# Shaping a nanobody to the surface of a bacterial growth inhibitor

The surface this nanobody covers combines strands bearing hydrophobic side chains with loops offering charged groups and exposed backbone. It belongs to the target, a bacterial growth inhibitor.

Target sequence: MTSTVELGEVYVCVFPFTSGQAAKARPVLVLMDLGPDCLVCRITSVPHRGFLDLPVANWQEAGLEKPSTIRLSRLVTVEKPLLRLRIGRLAREDFDRVRALWNEKFRL

Starting nanobody: QVQLVESGGGVVQPGRSLRLSCAASGFTFSRSNVGWYRQAPGKQRELVASINNNGRVLNYADSVKGRFTISRDNSKNTMYLQMNSLKPEDTAVYYCAKIGHYDSNYFNYWGQGTQVTVSS

In silico complex, binder last:
């Protein structure tokens, strides 16, 4: 396990269970290194068009198997050991869109 | 159905080289992350190297950095592991794996393995 993760990296995250199902492997986008923990958001192959959903233009460059959507509404803090394998990093233009959407919508 | 067939293993002396190949079928190889794992007797299976769908290397185990090179040829649905400067501790069964990340369960799909033995 690396001691740090970098903003914009894409990992396979293994969640122990969901509603009694077996553990699920899902890609996640790293948003913040919190020390022993990491803030991430989910990436899905299901199209979503909500105001916090972003299609990944360069999904192959990011290491994803299918056209994918970043769901900024699906934030979760996970322990770093649950980030089982790094599979890529967002292309710069995709990350720039994430940053812009974050800065626009996440105002208190 | 996913199939992964390893080849290229054998018995070699320390310091020599081997090239492993993995022939893949039953899935879209060019869109999948793939990797090599190995398992020595009495040890857990460990990641050796992984490479993403566009040919960027994602990981090498520390014990093989500088000696092993993973590569892929999407036109041939084949992944390779060039193993240089082999050491007795590299002795293991080497497995080709498809690395999944959108399954409902966490899976790697595995081949049957190919034995690599490094001995004097």
């Amino acid at each position: 396990m690396t001691s740090t993760v970098e903003l914009g990296e894409v990992y396979v995250c293994v969640f122990p269970f969901t509603s009694g199902q077996a553990a699920k492997a899902r890609p996640v986008l790293v948003l913040m290194d919190l020390g022993p923990d990491c803030l991430v958001c989910r990436i899905t192959s299901v199209p979503h068009r909500g105001f916090l959903d972003l299609p990944v233009a360069n999904w192959q460059e990011a290491g994803l198997e299918k056209p994918s959507t970043i769901r900024l509404s699906r934030l979760v803090t996970v322990e770093k050991p649950l980030l089982r394998l790094r599979i890529g990093r967002l292309a710069r233009e995709d990350f720039d869109r994430v940053r812009a959407l974050w800065n626009e919508k996440f105002r208190l | 159905q996913v199939q992964l067939v390893e080849s290229g293993g054998g018995v070699v002396q320390p310091g020599r080289s081997l090239r492993l190949s993995c022939a893949a079928s039953g899935f879209t190889f060019s869109r999948s992350n793939v990797g090599w794992y190995r398992q020595a007797p009495g040890k857990q299976r460990e990641l050796v190297a992984s490479i993403n769908n566009n040919g960027r290397v994602l990981n090498y185990a520390d014990s093989v950095k500088g000696r092993f090179t993973i590569s892929r040829d999407n036109s041939k649905n084949t992944m390779y592991l060039q193993m240089n400067s082999l050491k007795p501790e590299d002795t293991a069964v080497y497995y080709c794996a498809k690395i999944g990340h959108y399954d409902s369960n966490y899976f790697n799909y595995w081949g049957q393995g190919t034995q690599v033995t490094v001995s004097s």

Numbering runs sequentially along each chain, without an antibody scheme. All structures and changes in binding described here are predictions, not measurements.

## Asn59Trp + Asn105Trp

Binder Asn59, in CDR2, grazes target Leu85 and Arg86, while Asn105, in CDR3, brushes target Ala23 and Ala25. With tryptophan at both positions, predicted affinity falls. No reliable pose emerges, so crowding by the large rings is only a guess.

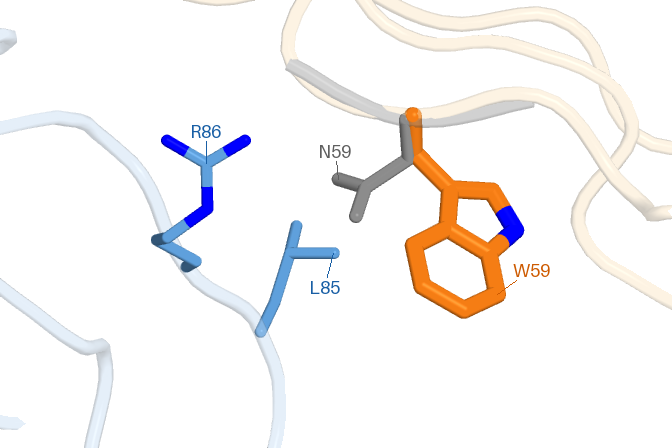
Asn59Trp overlaid on the earlier pose, with the old side chain gray, the new one orange, and target Leu85 and Arg86 blue. Dashes in these pictures mark polar contacts in a single prediction; only those that persist from model to model count as bonds in the text.

## Asn53Gln + Tyr102Asn

In CDR2, Asn53 hydrogen-bonds to the target's Leu64 backbone. In CDR3, Tyr102 lies against target Pro27, Thr44, Ser45 and Lys66 and hydrogen-bonds to Ser68. Predicted affinity falls. The binder shifts and both replacements scarcely reach the target, suggesting that neither fits its site.

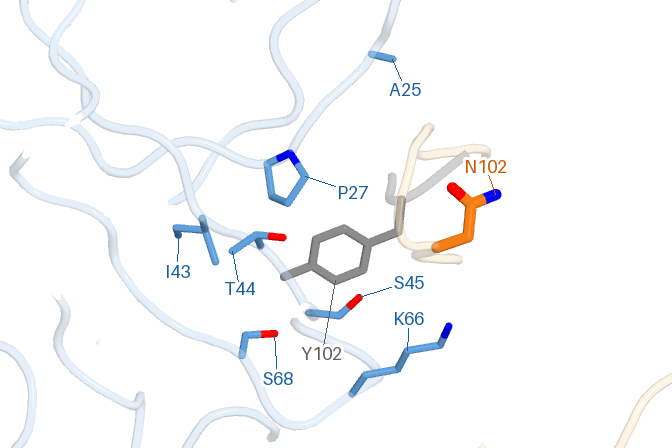
Tyr102Asn with target Pro27, Thr44, Ser45, Lys66 and Ser68.

## Arg56Ser + Tyr106Phe

Arg56 of CDR2 skims target Glu61. Tyr106 of CDR3 rests on target Val14 and Ala25 and shares a backbone hydrogen bond with Ala23. Predicted affinity rises sharply, making this the best design so far.

Ser56 has no lasting contact, while Phe106 meets target Val12, Val14, Ala25 and Arg84. Binder Asn52 and Asn53 gain hydrogen bonds to the target backbone at Ile87 and Gln60, respectively, although binder Leu58 loses its contacts. Better nonpolar packing or a resettled CDR2 could explain the gain; neither mutation can be credited alone.

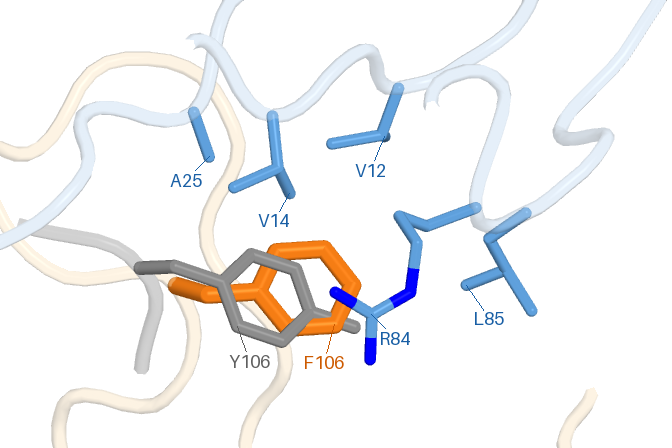
Tyr106Phe with target Val12, Val14, Ala25 and Arg84.

## Asn33Thr + Val57Thr

Asn33 of CDR1 now sits against target Ile87, and Val57 of CDR2 against target Arg86 and Ile87. The two threonines bring a rise in predicted affinity and are carried forward. Both preserve these contacts, Thr57 also reaches target Gly88, and binder Leu58 regains its backbone hydrogen bond to target Arg86. Threonine, with both a methyl and a hydroxyl, may suit this partly polar strand.

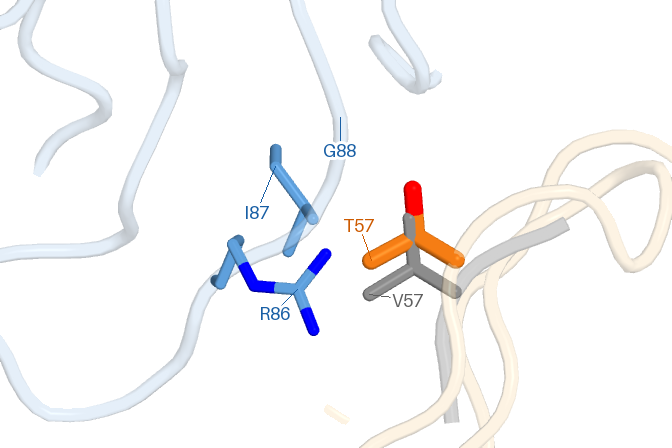
Val57Thr beside target Arg86, Ile87 and Gly88.

## Thr33Ile + Ser104Asp

Binder Thr33 contacts target Ile87, and Ser104 of CDR3 lightly touches target Ala23, Lys24 and Ala25. Against the best design so far, predicted affinity falls. Ile33 still meets Ile87, Asp104 finds no steady partner, and binder Ser50 leaves target Leu85. The bulkier isoleucine may disturb its neighbours, though the aspartate could also be responsible.

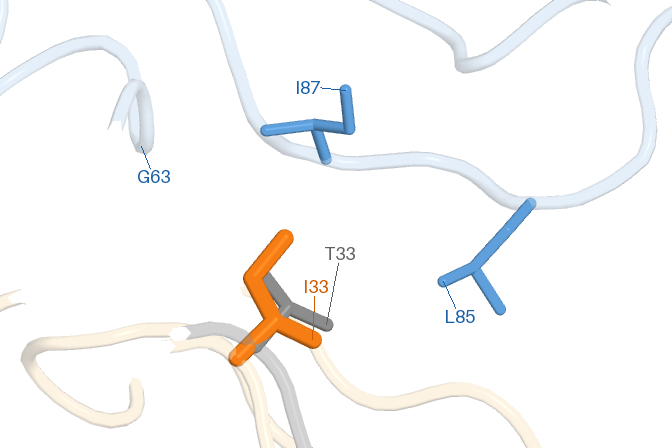
Thr33Ile with target Gly63, Leu85 and Ile87.

## Arg31Tyr + Asn53Glu

Arg31 of CDR1 leans on target Trp59 and Glu65, while binder Asn53 bonds to the target's Gln60 backbone and touches Gly63. Predicted affinity falls steeply. Tyr31 keeps arginine's partners and adds Gln60, but Glu53 loses the hydrogen bond. A likely cause is that glutamate cannot donate to a backbone carbonyl.

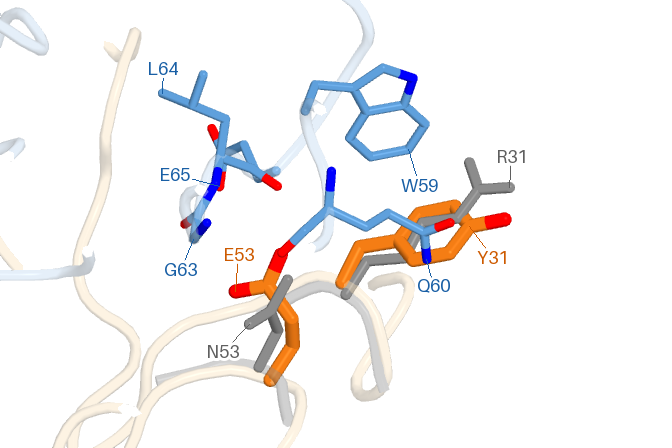
Arg31Tyr + Asn53Glu with target Trp59, Gln60, Gly63 and Glu65.

## Asn52Phe + Phe106Val

Asn52 of CDR2 bonds to the target's Ile87 backbone, and binder Phe106 covers the patch around target Val12 and Val14. The result is a large fall in predicted affinity. Val106 only grazes target Ala25. Phe52 lies along target Arg86 to Gly88 without the hydrogen bond, and may displace binder Thr33 and Thr57, which both lose contacts.

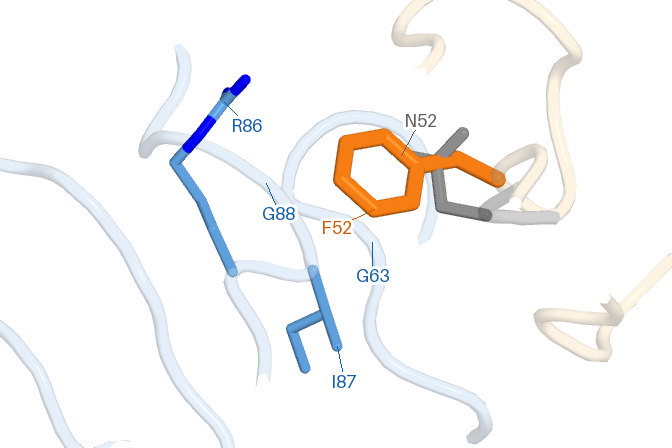
Asn52Phe with target Gly63, Arg86, Ile87 and Gly88.

## Arg31Leu + Tyr102Phe

Binder Arg31 touches target Trp59 and Glu65, and binder Tyr102 hydrogen-bonds to target Ser68. Predicted affinity holds about level, and the variant is not kept. Leu31 meets target Trp59 and Gln60. Phe102 retains the ring's packing without the Ser68 bond, so the hydroxyl appears dispensable.

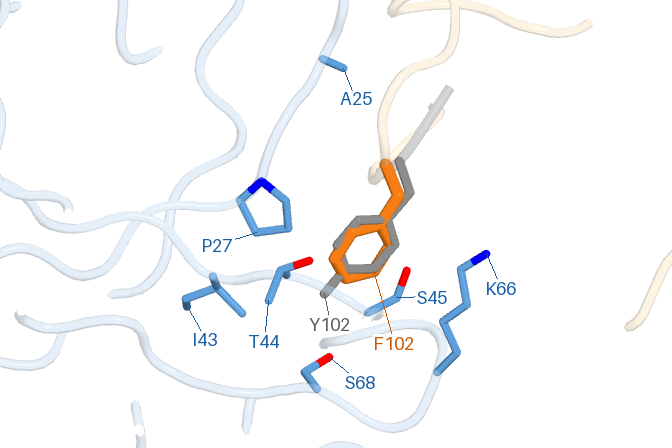
Tyr102Phe with target Pro27, Thr44, Ser45, Lys66 and Ser68.

## Arg31Ser + Thr57Ser

Serine replaces binder Arg31, which lies on target Trp59 and Glu65, and binder Thr57, which spans target Arg86 to Gly88. Predicted affinity falls. Ser31 loses Trp59, and Ser57 loses Gly88 while hydrogen-bonding to Arg86. The new polar contacts apparently fail to repay the lost packing.

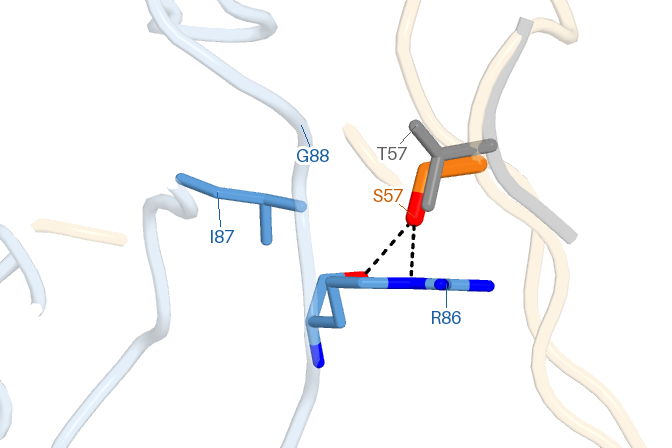
Thr57Ser beside target Arg86, Ile87 and Gly88.

## Asn52Tyr + Asn53Asp

These CDR2 asparagines hydrogen-bond to the target backbone at Ile87 and Gln60. When both are replaced, predicted affinity falls markedly. The pose is too uncertain to interpret, but losing both amide donors is a plausible cause.

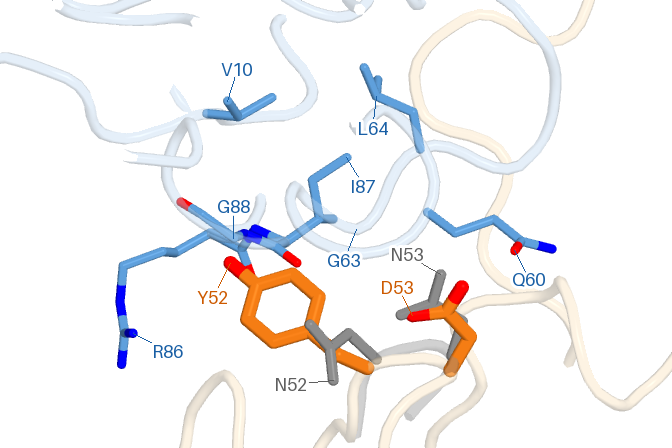
Asn52Tyr + Asn53Asp overlaid on the earlier pose, with target Gln60, Gly63, Leu64 and Ile87.

## Asn59Glu + Phe106Gln

Binder Asn59 now touches target Leu85 and bonds to the Arg86 backbone, while binder Phe106 covers target Val12 and Val14. There is little change in predicted affinity, and the best design so far stands. Glu59 forms a salt bridge with target Arg86, whereas Gln106 makes no stable contact. A gain may be offsetting a loss.

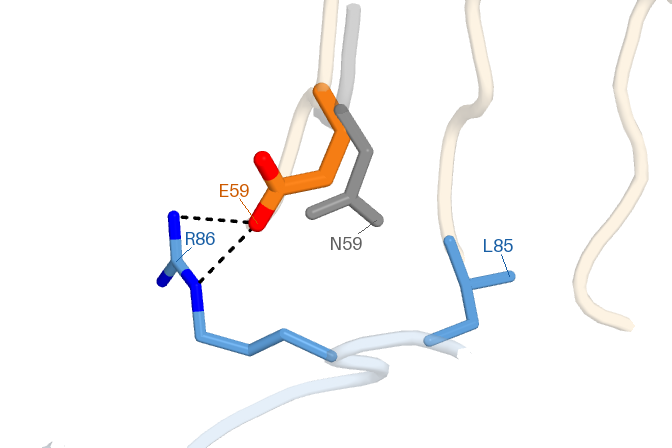
Asn59Glu with target Leu85 and Arg86.

## Asn54Pro + Tyr102Asp

Asn54 of CDR2 brushes target Gln60 and Glu61, and binder Tyr102 occupies the site lined by target Pro27, Thr44 and Lys66. Predicted affinity falls a long way. Pro54 meets Glu61, but Asp102 abandons the site and binder His101 loses packing and a hydrogen bond at target Glu65. A short, charged side chain probably suits the site poorly, and proline may also strain CDR2.

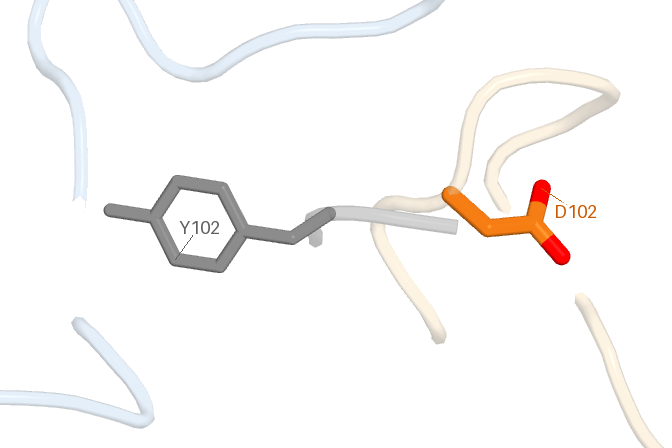
Tyr102Asp with the old binder overlaid on the new pose and no target residue near enough to draw.

## His101Ser + Asn105Asp

His101 of CDR3 contacts target Val12, Leu64 and Ile87 and hydrogen-bonds with Glu65. Binder Asn105 hardly reaches target Ala22 and Ala23. Predicted affinity is essentially unchanged, so neither mutation is kept. Ser101 retains Val12 and pairs backbones with target Arg26, while binder Asp105 and Asp103 form salt bridges with target Lys24 and Arg26, respectively. These polar contacts may compensate for the histidine.

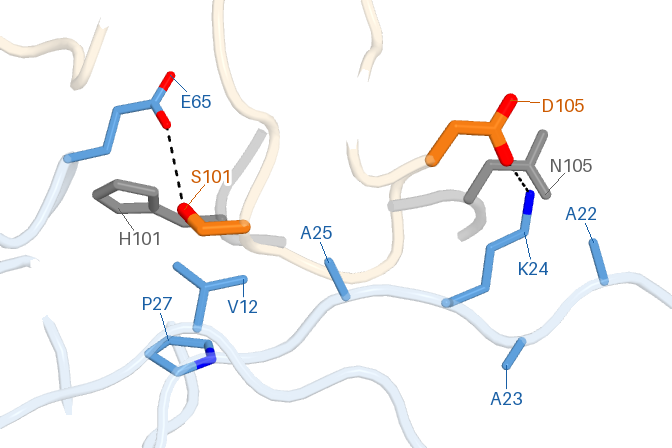
His101Ser + Asn105Asp with target Val12, Lys24, Pro27 and Glu65.

## Arg31Trp + Asn105Tyr

Aromatic rings replace binder Arg31, on target Trp59 and Glu65, and binder Asn105, at the fringe of target Ala22 and Ala23. Predicted affinity barely moves, and the variant is set aside. Trp31 has the same partners as arginine and Tyr105 has no steady one, so the extra bulk seems to go unused.

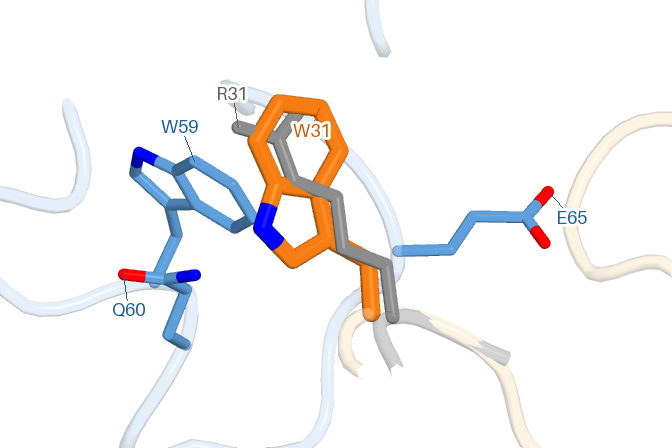
Arg31Trp with target Trp59, Gln60 and Glu65.

## Asn59Gly + Asp103Asn

Binder Asn59 engages target Leu85 and Arg86, while Asp103 of CDR3 grazes target Ala25. A steep fall in predicted affinity follows. Asn103 gains a backbone hydrogen bond with Ala25, but Gly59 disengages and binder Thr57 loses its packing along target Arg86 to Gly88. Flexible glycine may loosen this stretch of CDR2.

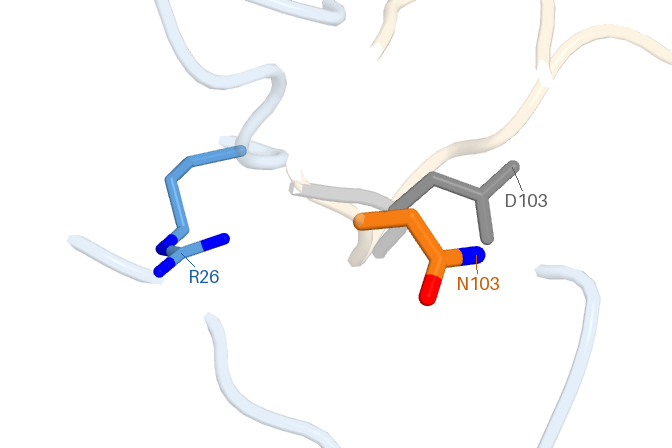
Asp103Asn beside target Arg26.

## Tyr102Gln + Phe106Tyr

Binder Tyr102 fills the site around target Pro27 and Thr44, and binder Phe106 rests on target Val12 and Val14. Predicted affinity stays about the same, and the variant is not adopted. Gln102 lies against target Pro27 and Leu64, while Tyr106 has no persistent contact. The contacts do not explain why so much lost packing is tolerated.

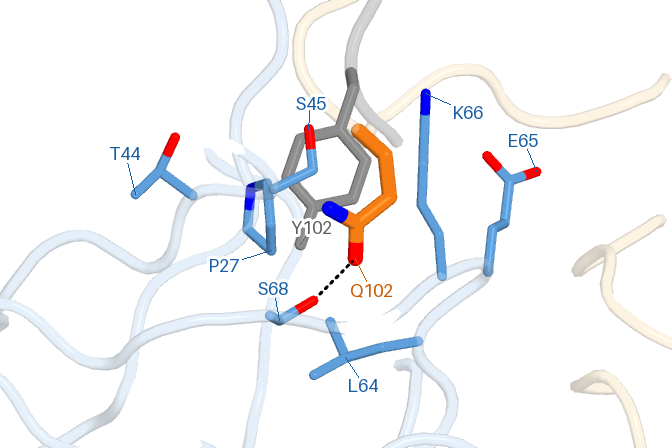
Tyr102Gln with target Pro27, Thr44, Leu64 and Lys66.

## Arg56Ser + Tyr106Phe + Asn33Thr + Val57Thr

The best design overall carries these four mutations. Its interface is confidently modelled, and its predicted affinity is far above that of the starting nanobody.

Final sequence: QVQLVESGGGVVQPGRSLRLSCAASGFTFSRSTVGWYRQAPGKQRELVASINNNGSTLNYADSVKGRFTISRDNSKNTMYLQMNSLKPEDTAVYYCAKIGHYDSNFFNYWGQGTQVTVSS

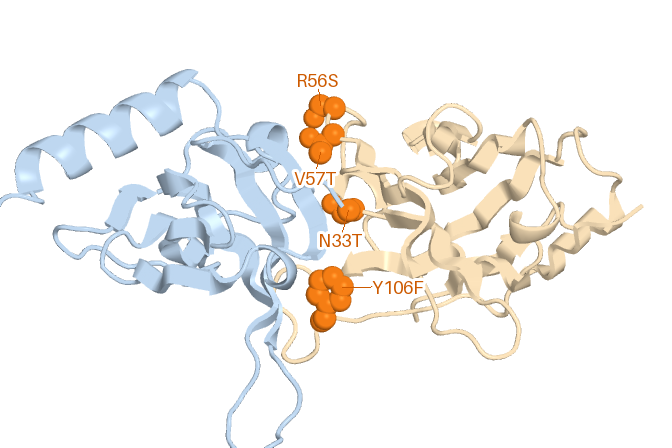
The final complex, with the target pale blue, the binder pale orange and the mutated side chains as orange spheres.

## What this target wants from a binder

The predictions favor compact polar residues along the target strand from Leu85 to Gly88 and the nearby backbone at Gln60. On the binder, these are threonines at 33 and 57 and hydrogen-bonding asparagines at 52, 53 and 59, with glutamate a possible alternative at 59. They also favor Ser56 together with Phe106, whose ring covers target Val12 and Val14.

CDR3 adds a salt bridge from Lys98 to target Glu65 and packing from Ile99, His101 and Tyr102. It allows some latitude: in the pairs tested, serine is tolerated at 101, and phenylalanine or glutamine at 102.

Because every mutation comes with a partner, individual blame remains an inference. Still, the predictions argue against aromatic rings at binder position 52, replacing Asn53, glycine or tryptophan at 59, and short polar side chains at 102.